# Mutating a minibinder against a Cysteiniphilum Orf3-like protein

The target is a plasmid pRiA4b Orf3-like domain-containing protein from Cysteiniphilum, and the sequence used may cover just one domain.

Target sequence: MSEIWNIKIQVLDSYKKCEVKSTMTLEELCPFILKIFKFDNDHLHEFYMGKRTSRPYGDNVIKFKSHQESEITLDHLFPNDEQLNLFLHFDFGDSWIFRVMKYKKDATYNSRAKYPRVVSSVGENPMQYPEYEDDVY

The binder is an 83-residue helical minibinder.

Starting sequence: RKRRRIFMIKVLEELERLFQREEVKELIKNYSSDEVADILIEELKKKFPLSKKDIRYFRAVIKFIIEENDLEALRKNIRRLKQ

Folding the sequences together gives this model.
């Protein structure tokens, strides 16, 4: 039976608290993250597990292949003994890193809500493609 | 932009075709992912005007596909771009 989880999704200093089904797949998670941060889904991505500060090419990360994403769910990944976080590495050129963690307290199911959903946001979304400003010098 | 999107699709489709060629499969067996990526980037430059940013991205994509053995990631991205 699916539970509704509270998760935090963070990129840079911006983060969102979301309510999602514990059975949400990685295949579902990527487009959800990009949508709520207003990113176009226009580049390749990879999911990996690591410590809070882990980088996609760093030591001791567990990477997932793209064909596994439809079968791996959040409740396969959380909780874990090493208290690892889930990361989305989006765009291998610009390297956007979204960090996903599960809050300890589950959400209360709301039959009138649609899941997944954002329940709060802190900070502004970063701009995927910032405009250049001309320097005077 | 629609034109940038079309450009991305065309480059990625060419890259998919390159990965299916037997000569490229042989390169992957005999050389490092860095070496193969450099070779394939030069092949892409013959057909497409790649900026420095484009080269950085597509080089990373090539290495990712080789190192993770995950051509399906490339195919999924092409499909998403065409939607």
């Amino acid at each position: 039976m699916s539970e509704i989880w509270n998760i935090k999704i963070q990129v840079l200093d911006s983060y969102k608290k979301c309510e999602v089904k514990s059975t949400m797949t990685l295949e579902e998670l990527c487009p959800f993250i990009l949508k709520i941060f207003k990113f176009d889904n226009d580049h390749l991505h990879e999911f990996y597990m690591g410590k809070r500060t882990s980088r996609p090419y760093g030591d001791n990360v567990i990477k997932f292949k793209s064909h596994q994403e439809s079968e791996i769910t959040l409740d396969h990944l959380f909780p874990n003994d090493e208290q690892l976080n889930l990361f989305l590495h989006f765009d291998f050129g610009d390297s956007w890193i979204f960090r996903v963690m599960k809050y300890k307290k589950d959400a209360t199911y709301n039959s009138r809500a649609k899941y997944p959903r954002v329940v709060s946001s802190v900070g502004e979304n970063p701009m995927q493609y910032p405009e250049y400003e001309d320097d005077v010098y | 932009r629609k034109r940038r999107r079309i450009f991305m699709i065309k480059v990625l489709e060419e890259l998919e075709r390159l990965f299916q060629r037997e000569e490229v499969k042989e390169l992957i067996k005999n050389y490092s992912s860095d070496e193969v990526a450099d070779i394939l980037i030069e092949e892409l430059k013959k057909k497409f005007p790649l900026s420095k940013k484009d080269i950085r991205y597509f080089r990373a994509v090539i290495k990712f596909i080789i190192e993770e053995n995950d051509l399906e990631a490339l195919r999924k991205n092409i499909r998403r771009l065409k939607q």

The site consists mostly of loops, including target N41 to L44, K65 and D91 to G93, together with target H45 and E46 on a strand and S66 in a helix. All structures and outcomes are computed rather than measured, with each effect judged by comparing predicted complexes.

Each round mutates the baseline, the best design so far. Residues belong to the binder unless labelled as the target's.

## Round 1: A60V

A60, in helix 4, packs against target F92. The prediction for A60V is a large regression, so the baseline stands. Valine still touches target F92, but K53 and R56 lose their salt bridges to target D94. The branched side chain may need more room than this spot allows.

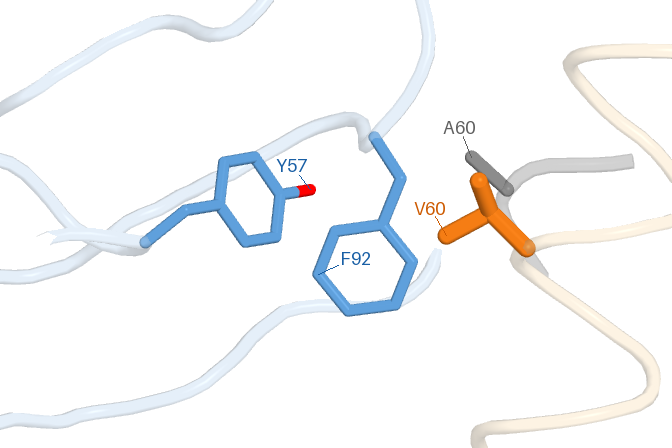
A60V near target Y57 and F92, with the old side chain gray, the new one orange and target residues blue. Each close-up shows one of several predicted models, with close polar atoms joined by dashes; the text goes by what most predictions agree on, which may be fewer bonds.

## Round 2: F64I+L81Y

F64, in helix 4, rests on target L44, E46 and F92, while L81, in helix 5, meets target D42. Under F64I+L81Y, interaction is predicted to be strongly disfavoured, and both mutations are dropped. No reliable placement emerges. Losing the flat ring at 64 or adding bulk at 81 could be responsible.

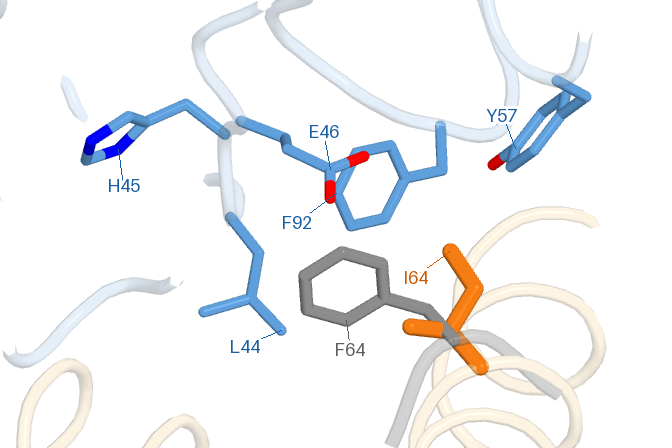
F64I with target L44, H45, E46, Y57 and F92.

## Round 3: V61F+E72D+L74F

V61, in helix 4, packs against target L44. In helix 5, E72 grazes target S66 and L74 grazes target L44. Predicted binding strength seems far lower than the baseline's, and the variant is discarded. Its position is uncertain, though two new rings near one target leucine could plausibly cause crowding.

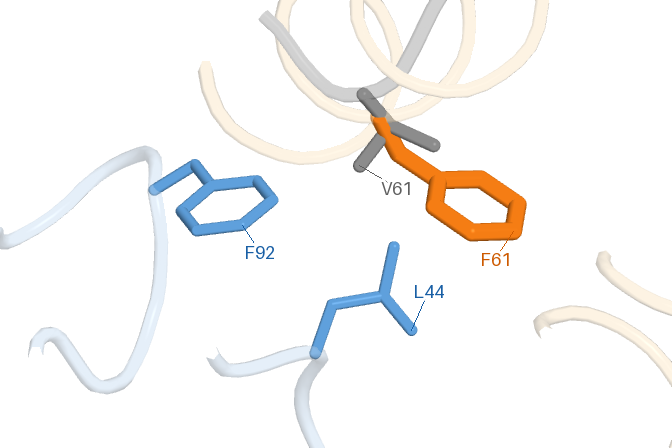
V61F with target L44 and F92.

## Round 4: R56N+E72H+A73W

R56, in helix 4, pairs with target D94. E72 lightly touches target S66, to which the backbone of A73 hydrogen-bonds. Modelled engagement likely fades sharply, so nothing is kept. The complex is too uncertain to separate the effect of removing a charge from that of adding tryptophan's bulk.

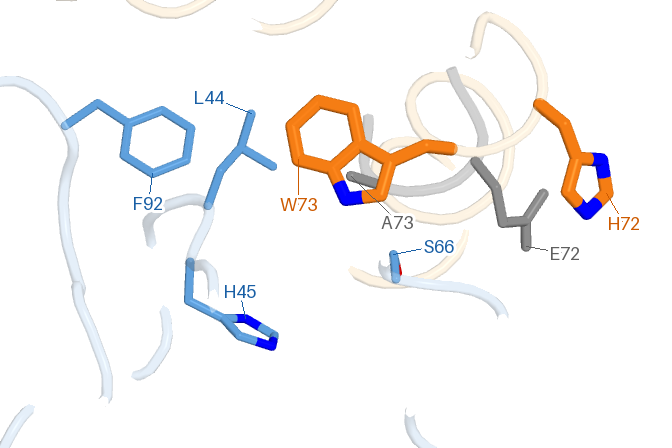
A73W and E72H with target L44, H45, S66 and F92.

## Round 5: V61A+E68V+L81V

V61 and L81 contact target L44 and D42, respectively. E68, in helix 4, forms salt bridges with target K63 and K65 but lies near the like-charged target E46. With these mutations, the binder is expected to bind far more loosely, and the baseline stays. No dependable pose results, perhaps because three shortened side chains leave too little contact.

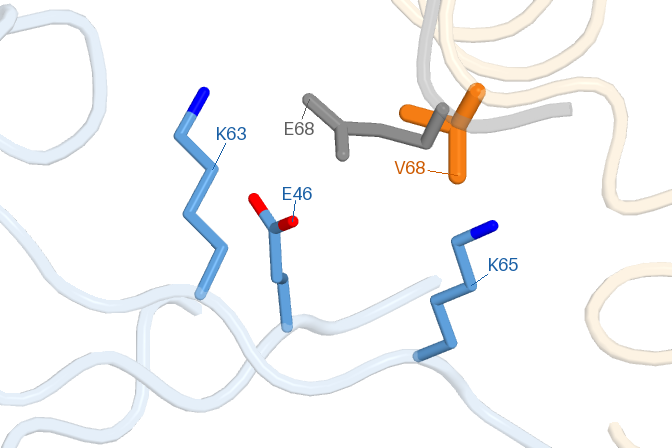
E68V with target E46, K63 and K65.

## Round 6: E68D+L74N

E68 reaches the two target lysines, while L74 only brushes target L44. E68D+L74N is estimated to diminish binding greatly and is set aside. There is no trustworthy interface to inspect. Aspartate keeps the charge with less reach, and a polar residue at 74 might unsettle the binder's own packing.

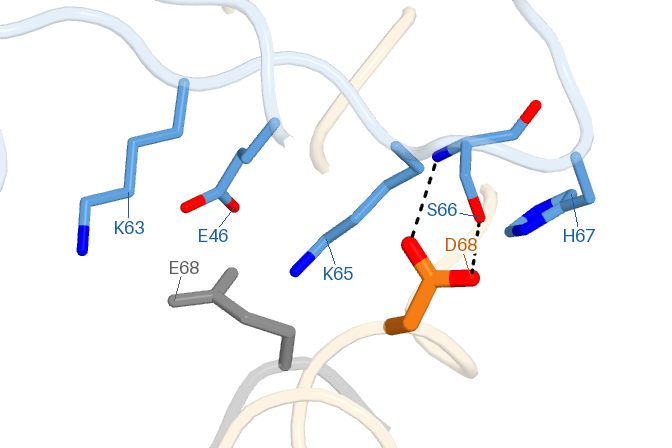
E68D with target E46, K63, K65, S66 and H67.

## Round 7: F64W

F64 spans target L44, E46 and F92. F64W is a large predicted step down and is not retained. Tryptophan hydrogen-bonds to target E46 and keeps target F92, but no longer packs on target L44, and D70 loses a hydrogen bond to target S66. The patch seems to suit phenylalanine's particular shape.

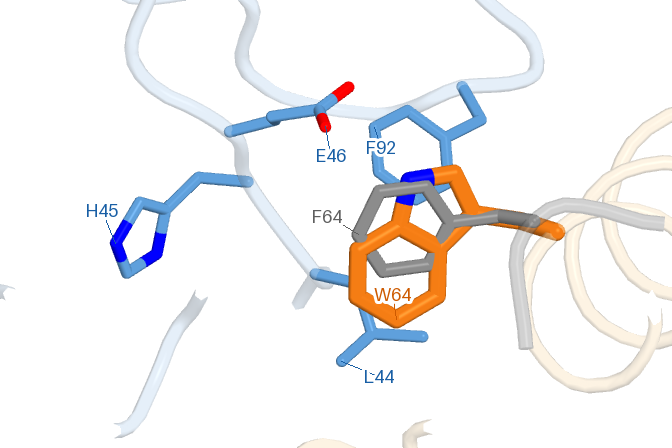
F64W with target L44, H45, E46 and F92.

## Round 8: A60V+I65V

A60 sits against target F92, and I65, also in helix 4, skims target L44. Interaction under this pair is computed to be heavily disfavoured, leaving the baseline in place. V65 makes no lasting contact, and both salt bridges to target D94 disappear again. The resemblance to round 1 suggests that A60V suffices to explain the loss.

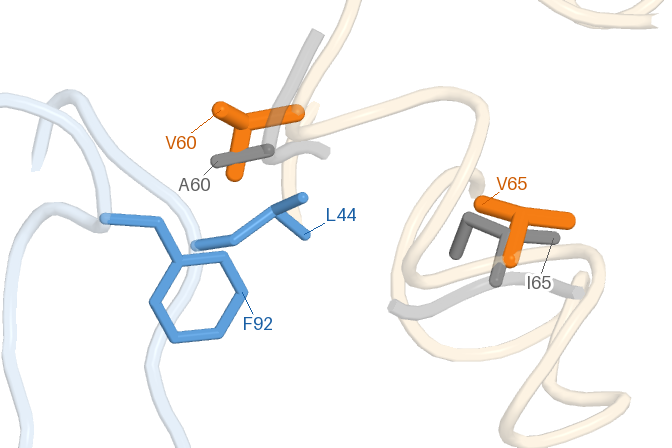
A60V and I65V with target L44 and F92.

## Round 9: E68Q

E68 is attracted to target K63 and K65 and presumably repelled by target E46. Predicted binding strength for E68Q seems about level with the baseline, which is retained. Glutamine packs on target K65 and hydrogen-bonds to target E46 and the backbone of target S66. These contacts and the relief of repulsion may offset the lost salt bridges.

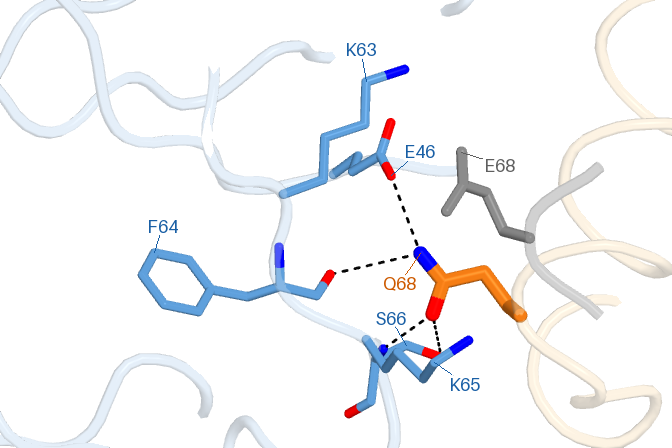
E68Q with target E46, K63, F64, K65 and S66.

## Round 10: R56Y+Y57F

R56 pairs with target D94. Its neighbour Y57 packs against target H43, D91, F92 and G93 and hydrogen-bonds to the backbone of target L44. Computed engagement likely weakens severely, and neither mutation is kept. The binder finds no convincing placement, possibly because a charge and the Y57 hydroxyl are removed together.

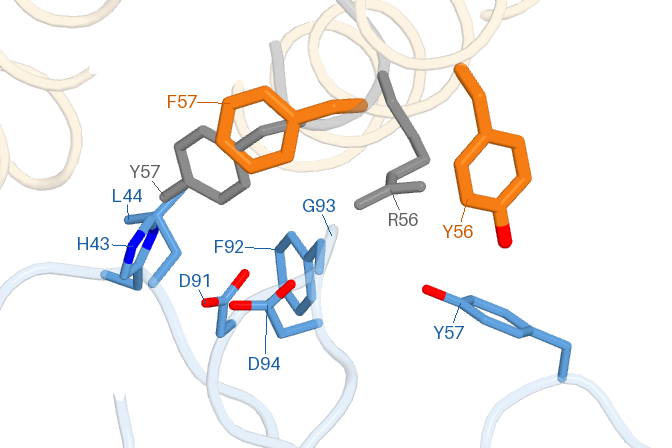
Y57F and R56Y with target H43, L44, Y57 and D91 to D94.

## Round 11: L81F

L81 packs only on target D42. Once it becomes phenylalanine, the binder is predicted to bind more loosely, so leucine stays. The ring touches target N41 through L44, but the pose shifts, E68 loses target K63, and D70 loses its hydrogen bonds to target S66. Extra contact at one end apparently costs contact at the other.

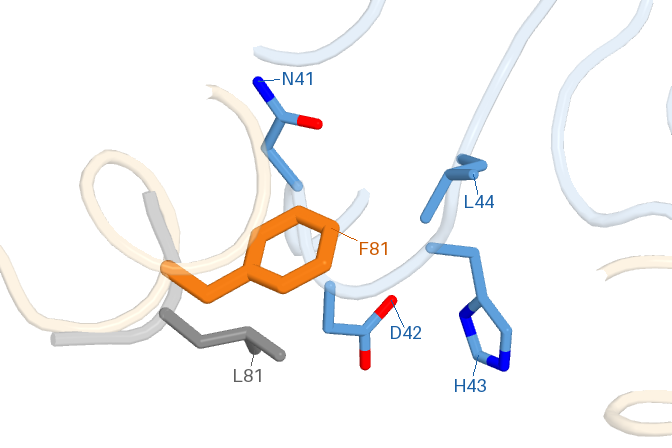
L81F with target N41, D42, H43 and L44.

## Round 12: F64R+E68D+N77R

F64 covers target L44, E46 and F92, E68 pairs with the target lysines, and N77, in helix 5, lies against target H43 and L44. The trio is estimated to reduce binding drastically and is discarded. No pose is credible. Charged arginines may be poor partners for target L44, although the three effects cannot be separated.

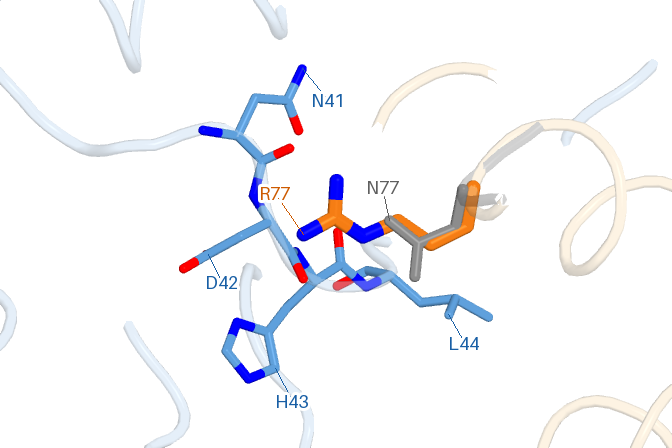
N77R, laid onto the earlier design's pose, with target N41, D42, H43 and L44.

## Round 13: F64Q

F64 offers a nonpolar face to target L44 and F92. The forecast for F64Q is a steep regression, and the baseline holds. This mutation alone leaves the binder without a well-defined position. Together with F64W, it suggests that the site needs both nonpolar character and a close fit.

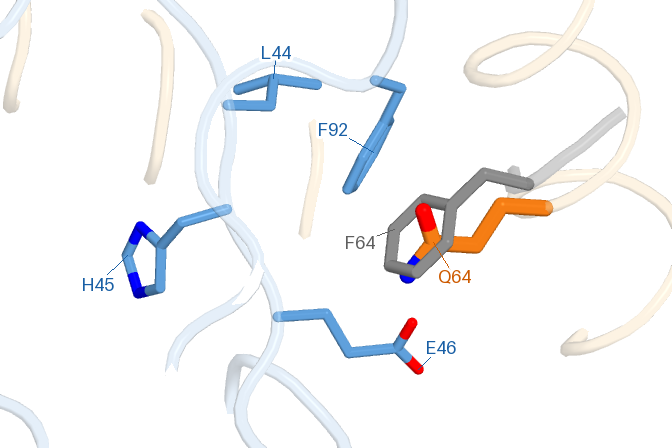
F64Q with target L44, H45, E46 and F92.

## Round 14: M8R

M8, in helix 1, makes only glancing contact with target D42 and H43. Under M8R, interaction is predicted to be favoured, and the variant becomes the baseline. Arginine forms a salt bridge with target D42 and packs on target H43. The pose shifts, so Y57 now hydrogen-bonds to target H43 instead of target L44, and R56 releases target D94. A long, positive side chain probably suits the previously unpaired acid.

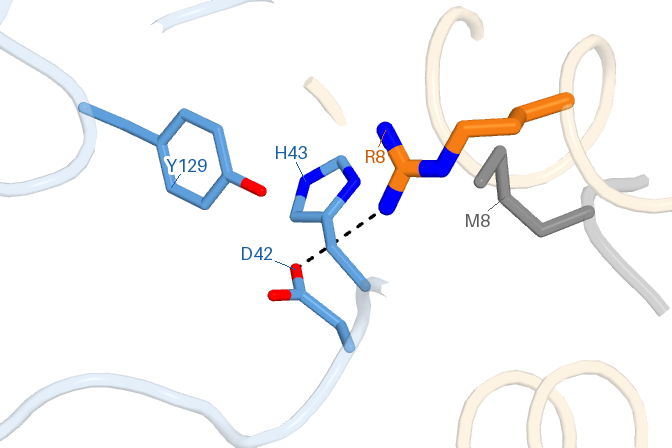
M8R with target D42, H43 and Y129.

## Round 15: Y57I+I65Y

Y57 now hydrogen-bonds to target H43 and packs on target H43, F92 and G93, while I65 skims target L44. Modelled binding strength seems far below the baseline's, and the pair is dropped. Y65 packs on target L44, but I57 retains only target G93. Losing tyrosine's ring and hydroxyl at 57 is a plausible cause, though it is not tested alone.

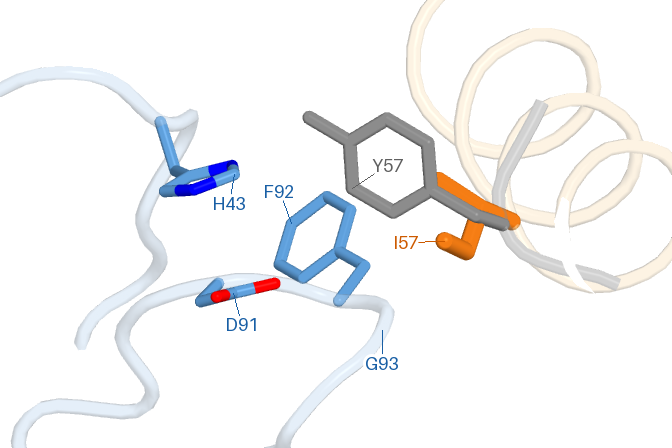
Y57I with target H43, D91, F92 and G93.

## Round 16: R3Q+E68Q+A73L

R3, in helix 1, has no stable target contact. E68 now touches target K65 and hydrogen-bonds to target S66, still near target E46, and A73 grazes target L44. Predicted engagement likely intensifies, and all three mutations join the baseline.

Q3 stays free, Q68 keeps its contacts without the repulsion, L73 packs on target S66, and R5 gains a salt bridge to target D40. Removing the charge or adding packing could help. E68Q alone was neutral on the earlier baseline, so no single mutation can be credited.

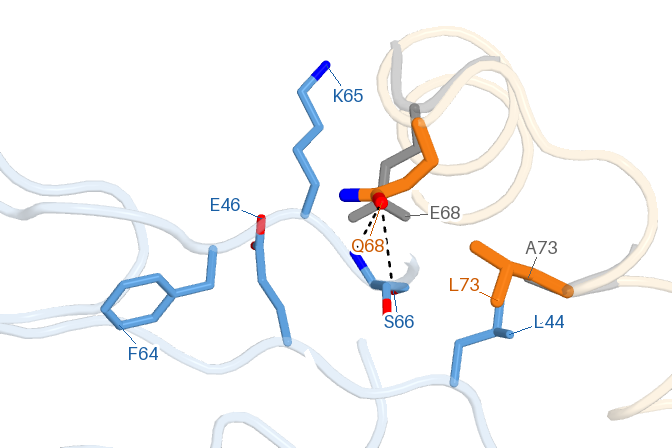
E68Q and A73L with target L44, E46, F64, K65 and S66.

## Round 17: R4N+N77L

R4, in helix 1, has no persistent target contact. N77 hydrogen-bonds to the backbone of target D42 and packs on target H43 and L44. With R4N+N77L, the binder is expected to bind more tightly, and both are carried forward. N4 remains free, while L77 gives up the hydrogen bond and packs on target D42, H43 and L44. Nonpolar packing may be worth more here, although R4N could contribute.

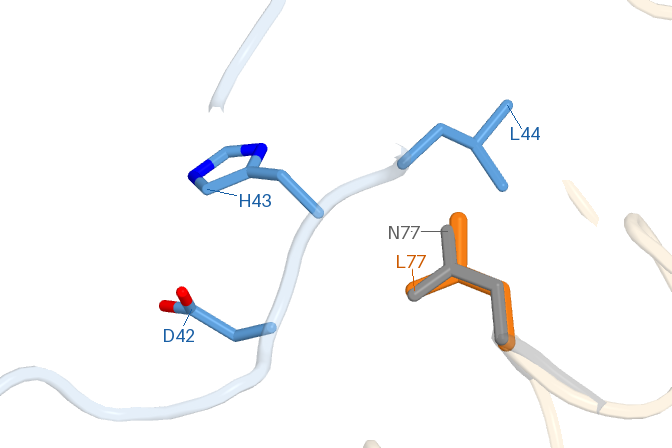
N77L with target D42, H43 and L44.

## Round 18: R8Q+A60I+R80Q

R8 pairs with target D42, A60 now barely reaches target F92, and R80, in helix 5, hydrogen-bonds to the backbones of target N41 and H43. These mutations are estimated to diminish binding greatly, so the baseline remains. Q8 loses steady contact, Q80 only brushes target N41, and I60 packs on target F92. Both the missing arginines and the bulk at 60 are plausible causes.

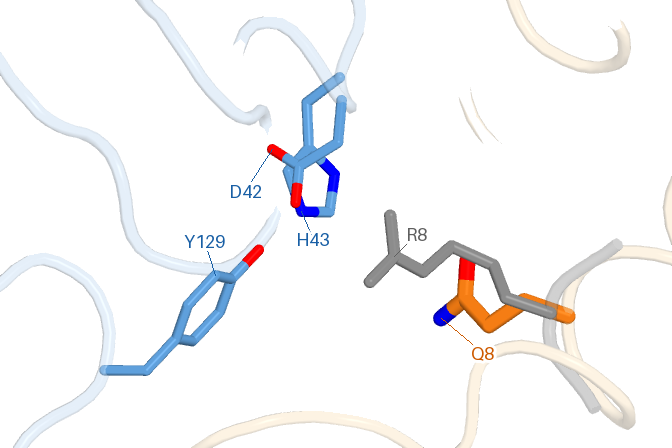
R8Q with target D42, H43 and Y129.

## The resulting design

The best design comes from round 17 and carries R3Q+R4N+M8R+E68Q+A73L+N77L. It is predicted to be far better than the start, with a confidently modelled interface.

Final sequence: RKQNRIFRIKVLEELERLFQREEVKELIKNYSSDEVADILIEELKKKFPLSKKDIRYFRAVIKFIIEQNDLELLRKLIRRLKQ

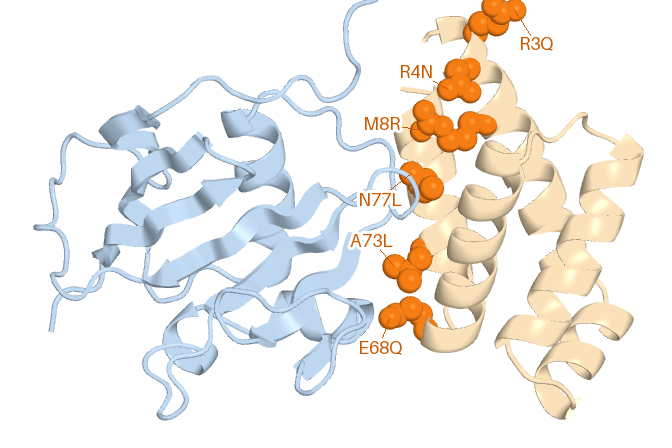
The final complex, with the target pale blue, the binder pale orange and side chains that differ from the start as orange spheres.

## What this target wants

The predictions favor a nonpolar centre with polar contacts around it. F64 covers target L44, E46 and F92, supported by V61 and L77 against target L44. The clearest preferences, each from single mutations, are phenylalanine at 64, small alanine at 60, leucine over phenylalanine at 81, and arginine at 8 to pair with target D42.

Combined mutations give weaker support for tyrosine at 57, which hydrogen-bonds to target H43, arginine at 80, which reaches the target backbone, and leucines at 73 and 77. Near target K65 and S66, position 68 accepts neutral glutamine, so a charge there appears unnecessary.

The predictions argue against enlarging position 60, making 64 polar or bulkier, and adding an aromatic ring at 81. A larger side chain can gain local contacts while disturbing the fit of the whole interface.